User: The target is the TetR/AcrR family transcriptional regulator C-terminal domain-containing protein from Pygmaiobacter massiliensis.

Target sequence: MKGQQRTKRVIAAAMKKLMQQKRLEEISVGEIIAESKISRNTFYYHFRDKYDLVNWIFRSEVPLAMSTISGSNWQEVLYRTCGYLRENRAFYTNALRLTGQNSLQEYLIAYLTAQMHDQFYSATQARHHAISEKELDFAARFYAYAVVGLVAQWAREGMKEDFLAYSESLRRVLNGSLVDDCIQPQPETANT

Starting binder: MDELEREKREALKILEERLKKAKAEYEEAVRIGASPNDISDAFANFTLASLFYSLMKDDVDDN

Folding the sequences together gives this model.
Amino acid sequence: MKGQQRTKRVIAAAMKKLMQQKRLEEISVGEIIAESKISRNTFYYHFRDKYDLVNWIFRSEVPLAMSTISGSNWQEVLYRTCGYLRENRAFYTNALRLTGQNSLQEYLIAYLTAQMHDQFYSATQARHHAISEKELDFAARFYAYAVVGLVAQWAREGMKEDFLAYSESLRRVLNGSLVDDCIQPQPETANT
Amino acid sequence: MDELEREKREALKILEERLKKAKAEYEEAVRIGASPNDISDAFANFTLASLFYSLMKDDVDDN
């Protein structure tokens, strides 16, 4: 129980050290257990694989760090989140480089998709399910992939620029105004 | 000994309160027909609050 969190932290510290030295795909579970001085059985009791460990590090540390900031504005939260990733650049640049099943990118996409689906559903609840469940899921996944993809690209570029520079464009995508400008060449036929 | 676990449970309470506030503000913005910028800001606030709450909740529940 209490020792489980301590053991997970020991494993996480070992993984972070290894990820400063070599790419995530090159690290074996054997290296992780050797570095952390635990048994193979202990590792698999806590984590399915090394990707599960990476995802746990994010899940256990980033929300905790974000709970300590005073702002609730999404742009400030995004700024502080990107700042945290940058402070831990060696780990997160490595972790966010990979795509595919079980990657940190897919992990984040799944969480963000679930949240955006709920938000879109809440927006349509006042009316009679004008949008199908399939279309809600597609929209949520579309935006989730886009956001995580932009964060991953920023990480690939070395986290050198303030991600907040994207925030106004992101707002315009989220409110639909950018897309509306492309699709509707002029306002509706309102005569003013 | 339990310091980290206590910190995570305290963080969960903070994140839950932020989620409740963000949800209420979003629902109010939609109800009153606020500007597109105000609705999108409230949507983004609600989404991020929900994200960090659900991540922390799953972490705490995974004990």
């Amino acid at each position: 129980m209490k020792g489980q969190q301590r053991t997970k932290r020991v494993i996480a510290a070992a993984m972070k050290k290894l990820m400063q030295q070599k790419r995530l795909e090159e690290i074996s579970v054997g290296e992780i257990i050797a570095e952390s001085k635990i048994s193979r059985n202990t590792f698999y009791y806590h984590f399915r694989d090394k990707y599960d460990l990476v995802n746990w590090i994010f899940r256990s540390e980033v929300p905790l760090a974000m709970s300590t900031i005073s702002g609730s504005n999404w742009q400030e939260v995004l700024y502080r989140t990107c700042g945290y990733l940058r402070e831990n650049r060696a780990f997160y640049t490595n972790a966010l480089r990979l795509t595919g099943q079980n990657s940190l990118q897919e992990y984040l996409i799944a969480y963000l998709t679930a949240q955006m689906h709920d938000q879109f559903y809440s927006a349509t609840q006042a009316r009679h399910h004008a949008i199908s469940e399939k279309e809600l899921d597609f929209a949520a996944r579309f935006y989730a992939y886009a956001v995580v993809g932009l964060v991953a690209q920023w990480a690939r570029e070395g986290m050198k620029e303030d991600f907040l520079a994207y925030s106004e464009s992101l707002r315009r995508v989220l409110n639909g105004s950018l897309v509306d400008d492309c699709i509707q060449p002029q306002p509706e036929t309102a005569n003013t | 000994m339990d310091e980290l676990e206590r910190e995570k449970r305290e963080a969960l309470k903070i994140l839950e309160e932020r989620l409740k506030k963000a949800k209420a503000e979003y629902e109010e913005a939609v109800r009153i027909g606020a500007s597109p910028n105000d609705i999108s800001d409230a949507f983004a606030n609600f989404t991020l609050a929900s994200l960090f709450y659900s991540l922390m909740k799953d972490d705490v529940d995974d004990n």

All structures and outcomes here are computed predictions, not measurements.

The first candidate combines P36V and F52E. Binder P36 grazes target N175, while F52 nestles among target V62, P63, M66, V77 and T81. What happens?

Model: The predicted loss is large, and the binder cannot be placed reliably. Burying a charge in that mostly nonpolar pocket is a plausible cause, though P36V may contribute. The starting design remains the current lead.

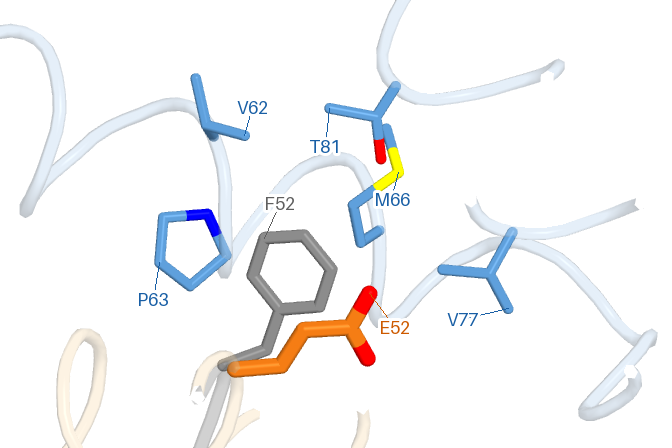
F52E laid onto the earlier pose near target V62, M66 and V77, with the old side chain gray, the new one orange and target residues blue. In every panel, a dashed line is a polar contact in that particular model; only those that persist from model to model count as bonds in the text.

User: What about D59F? The aspartate hydrogen-bonds to target W56, touches S60 and forms a salt bridge with R59.

Model: Predicted binding is unchanged, so the current lead stays. The ring rests against target W56 and S60, perhaps offsetting the lost polar bonds.

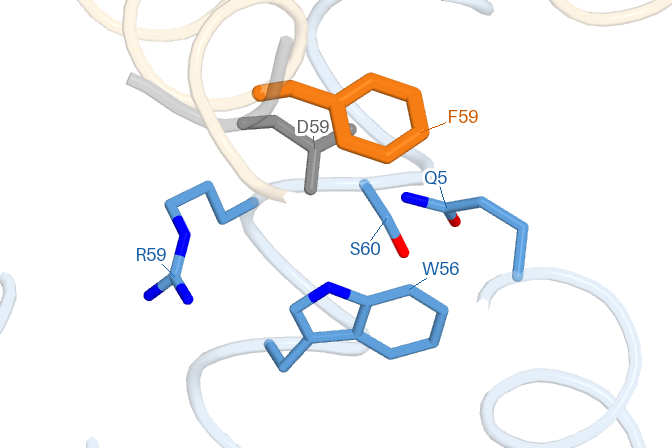
D59F with target W56, R59 and S60.

User: A44G removes a methyl group lying against target W74. How does it fare?

Model: It is predicted to be advantageous and becomes the current lead. Glycine hardly reaches W74, but binder N45 now meets target N73, and binder S50 hydrogen-bonds to target Q119. Less bulk may let the helix settle better.

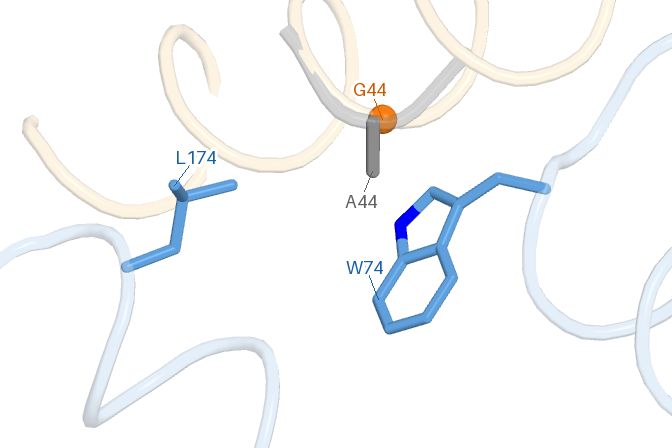
A44G with target W74 and L174.

User: Next come N45D and S50A. Binder N45 touches target N73 and W74, bonding to the W74 backbone; S50 touches target Q115 and bonds to Q119.

Model: Predicted binding is greatly reduced, and the pair is dropped. The binder sits differently, with D45 bonding to target Q115 and Q119, and A50 against target W74. The original hydrogen bonds may set its orientation, but neither replacement can be blamed individually.

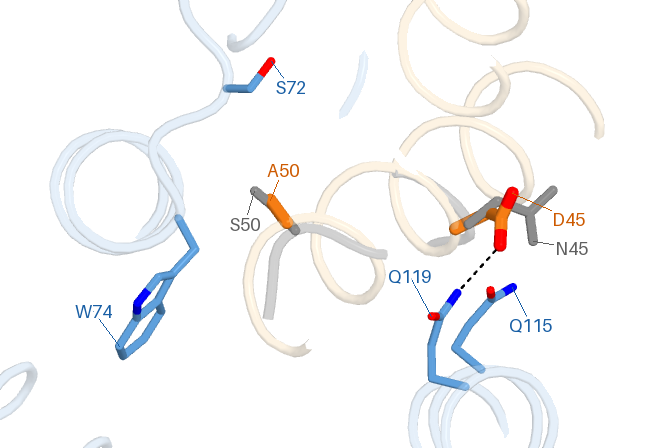
N45D and S50A with target W74, Q115 and Q119, the old binder laid onto the new pose.

User: And L15H, where the leucine leans on target P63 and S67?

Model: It is predicted to be tolerated, leaving the current lead in place. Histidine touches target M66 and S67 and bonds to the P63 backbone, suggesting room for a polar ring.

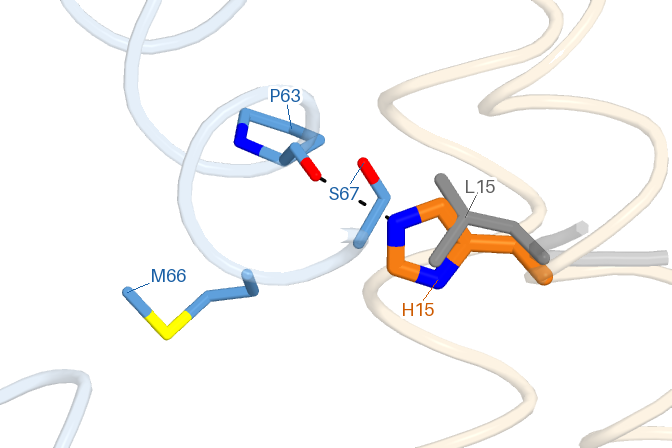
L15H with target P63, M66 and S67.

User: What do L55F and D59E do together? Binder L55 contacts target F58, R59, P63, Y107 and Y111, and D59 engages target W56, R59 and S60.

Model: The predicted effect is neutral, and neither is kept. Phenylalanine retains those neighbors and adds target L108, while glutamate preserves the hydrogen bond and salt bridge. Both probably do much the same job as before.

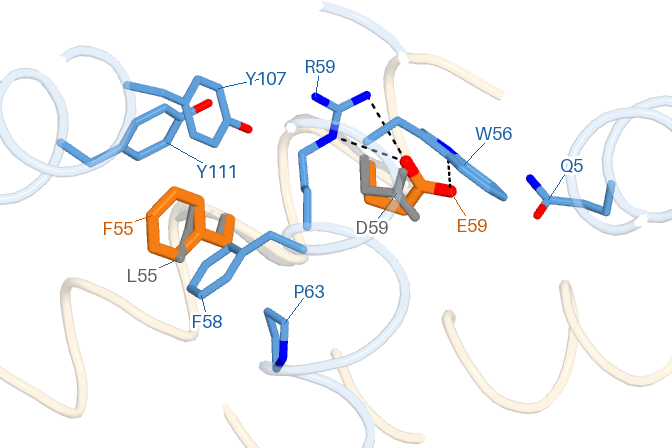
L55F and D59E with target W56, F58, R59, Y107 and Y111.

User: M56Q replaces a methionine touching target P63 and L64. What follows?

Model: Predicted binding is about the same, so methionine stays. Glutamine keeps the contact with P63 but loses L64, which apparently matters little here.

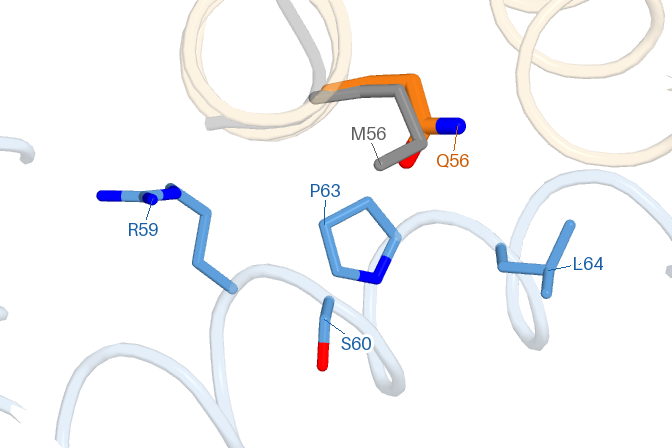
M56Q with target P63 and L64.

User: How about S54A? The serine sits against target Y111 and hydrogen-bonds to Q115.

Model: It is predicted to be severely damaging and is discarded. The binder shifts, A54 only brushes target W74, and binder T47 and S50 lose their bonds to target Q119. The serine hydroxyl likely helps hold the helix in register.

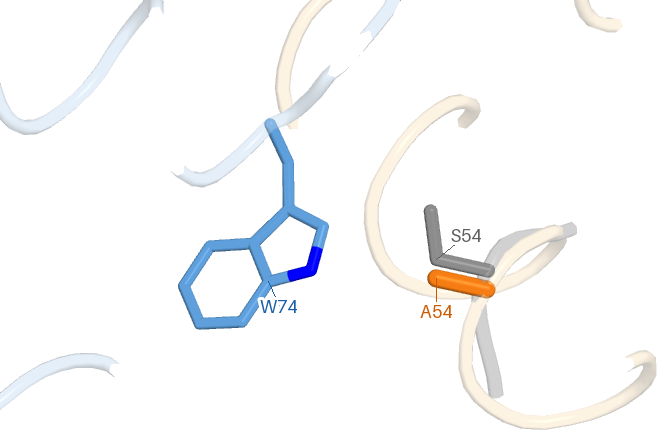
S54A with target W74, the old binder laid onto the new pose.

User: T47G replaces a threonine that hydrogen-bonds to target Q119. What is the result?

Model: A large predicted loss, so threonine stays. The binder adopts another pose, with G47 faintly touching target W74 and V77. Losing the bond may unseat it, and glycine may also loosen the helix.

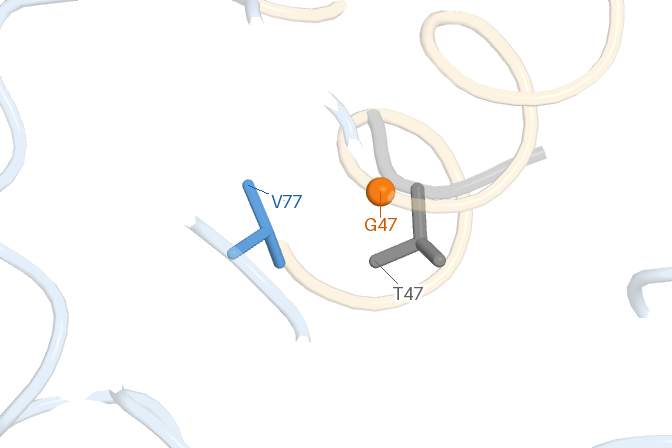
T47G with target V77, the old binder laid onto the new pose.

User: What about F52Y, in the pocket lined by target V62, P63, M66, V77 and T81?

Model: Predicted binding is unchanged, as is the current lead. Tyrosine keeps those contacts and adds a hydrogen bond to T81, so the shared aromatic ring seems to be what counts.

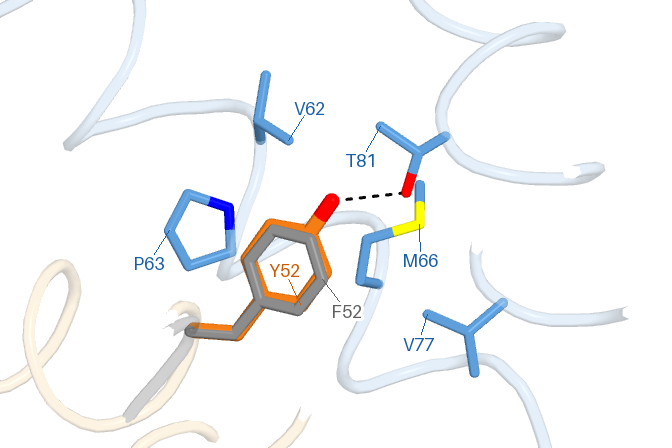
F52Y with target V62, P63, M66, V77 and T81.

User: Now K8Q with L15E. Binder K8 bonds to target Q5 and touches S60, while L15 meets target P63 and S67.

Model: The predicted effect is strongly negative, and both are dropped. Binder Q8 only skims target Q5 and R9, and E15 scarcely reaches target S67. The first helix seems to lose its grip. Histidine is tolerated at 15, so polarity alone is an unlikely cause; glutamate's charge or the missing lysine could be responsible.

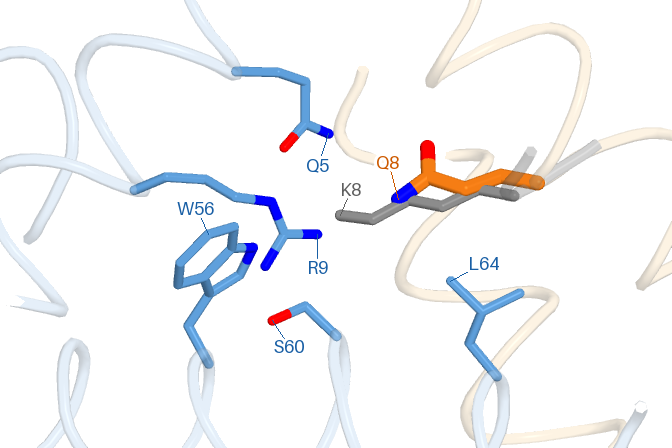
K8Q with target Q5, R9 and S60.

User: What of S40T with F43G? Binder S40 touches target R171, and F43 lies against target M116, Q119, F120 and L174.

Model: Predicted binding is improved, making this candidate the current lead. T40 reaches target L174 and N175 as well as R171, whereas G43 just grazes target Q119. Binder D62 gains a salt bridge to target K8, and binder S50 loses its bond to target Q119. Threonine's added contacts or relief of crowding could explain the gain, but their shares are unknown.

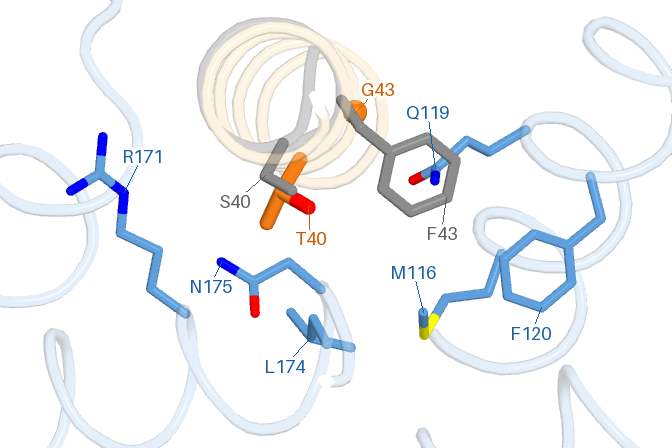
S40T and F43G with target M116, Q119, F120, R171, L174 and N175.

User: And D59H, replacing the aspartate that bonds to target W56 and R59 and touches S60?

Model: It is predicted to be tolerated, without displacing the current lead. Histidine touches the same residues but lacks the polar bonds. As with phenylalanine, surface contact appears sufficient.

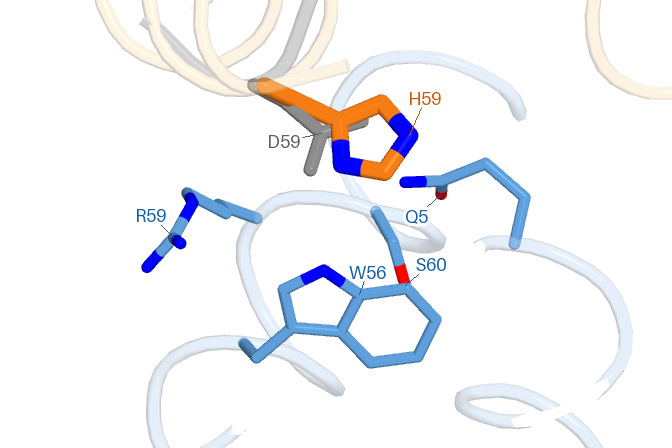
D59H with target W56, R59 and S60.

User: Next are E7L and E27Y. Binder E7 hardly touches target L64, and E27 hydrogen-bonds to target S122.

Model: There is no predicted gain or loss, and neither is kept. L7 remains marginal, while Y27 trades the bond for contact with target Q125 and A126. Both positions may be too peripheral to matter much.

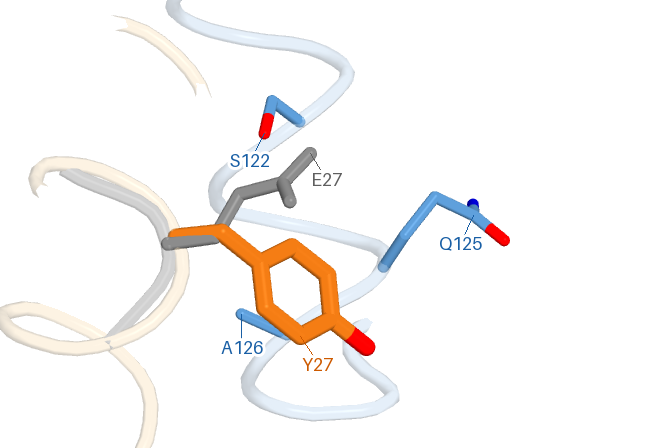
E27Y with target S122, Q125 and A126.

User: What does E27D do, shortening that partner of target S122?

Model: Predicted binding is unchanged, so glutamate stays. Aspartate still bonds to S122, and binder Y26 gains a bond to the target Q119 backbone. Position 27 again looks permissive.

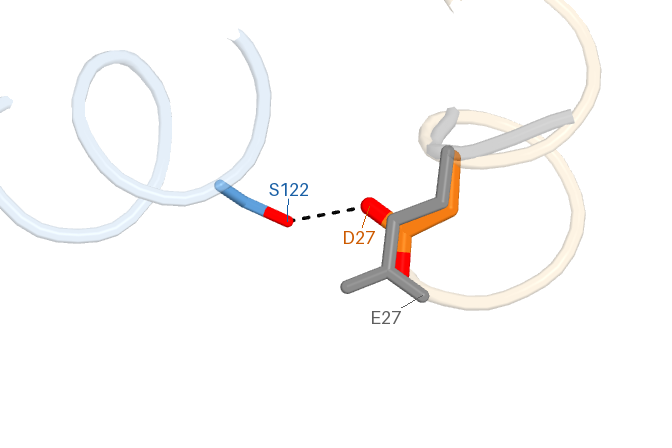
E27D with target S122.

User: How do I14M and M56F fare? Binder I14 brushes target S67, and M56 rests on target P63.

Model: They are predicted to be damaging and are not retained. M14 still only brushes S67. F56 spreads across target S60, P63 and L64, while binder K8 loses target S60 and binder D59 loses its salt bridge. That bridge is dispensable in other candidates, so crowding by the ring is a likelier cause, though I14M cannot be excluded.

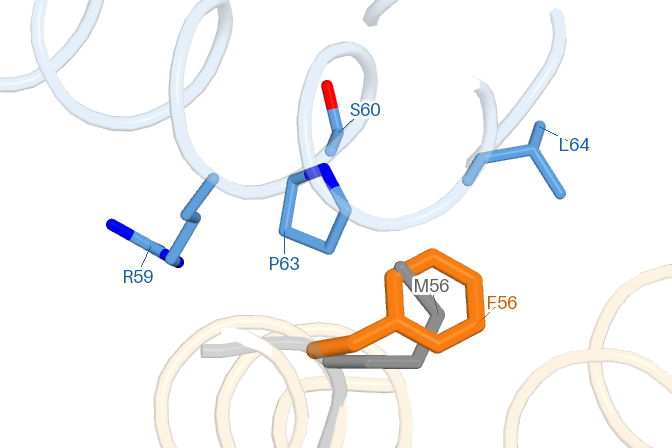
M56F with target R59, S60, P63 and L64.

User: What about R18K? The arginine touches target S67 and bonds to the backbones of M66, S67 and I69.

Model: It is predicted to be tolerated, and the current lead stands. Lysine keeps only the bond to I69, suggesting the fuller network is optional.

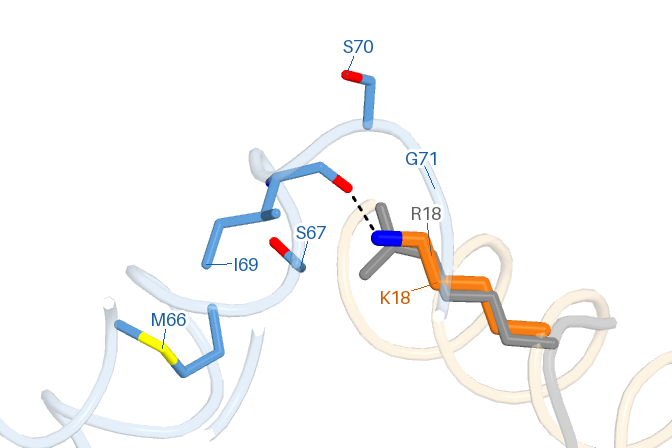
R18K with target M66, S67 and I69.

User: Which design is best overall, and what does this target want?

Model: The best carries S40T, F43G and A44G, with a confidently modelled interface and predicted binding far better than at the start.

Final binder: MDELEREKREALKILEERLKKAKAEYEEAVRIGASPNDITDAGGNFTLASLFYSLMKDDVDDN

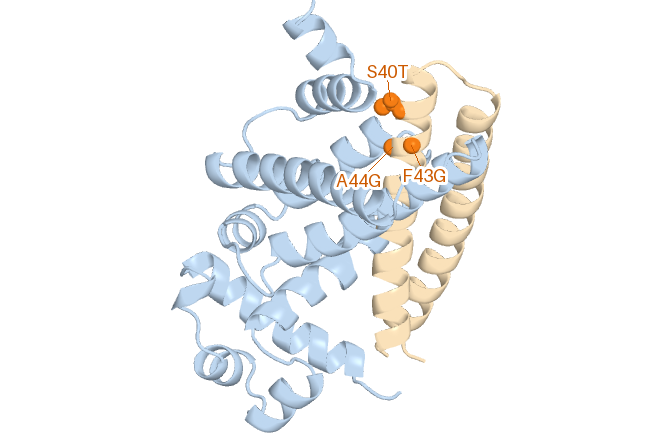
The final complex, with the target pale blue, the binder pale orange and side chains that differ from the start as orange spheres.

The predictions favor an interface carried by the binder's second helix. They favor an aromatic ring at 52 for the pocket around target M66 and V77, and a large nonpolar residue at 55 near target F58 and Y107. Small hydroxyl-bearing residues suit 47 and 54, bonding to target Q119 and Q115. Glycine is favored at 44 beside target W74, as is the pairing of T40 and G43. Binder positions 18, 27 and 59 accept the alternatives tried.

The predictions argue against stripping the hydroxyl side chains from 47 or 54. Less certainly, since these come from paired replacements, they favor keeping binder K8, N45 and S50 and avoiding acids at 15 and 52 or a bulky ring at 56.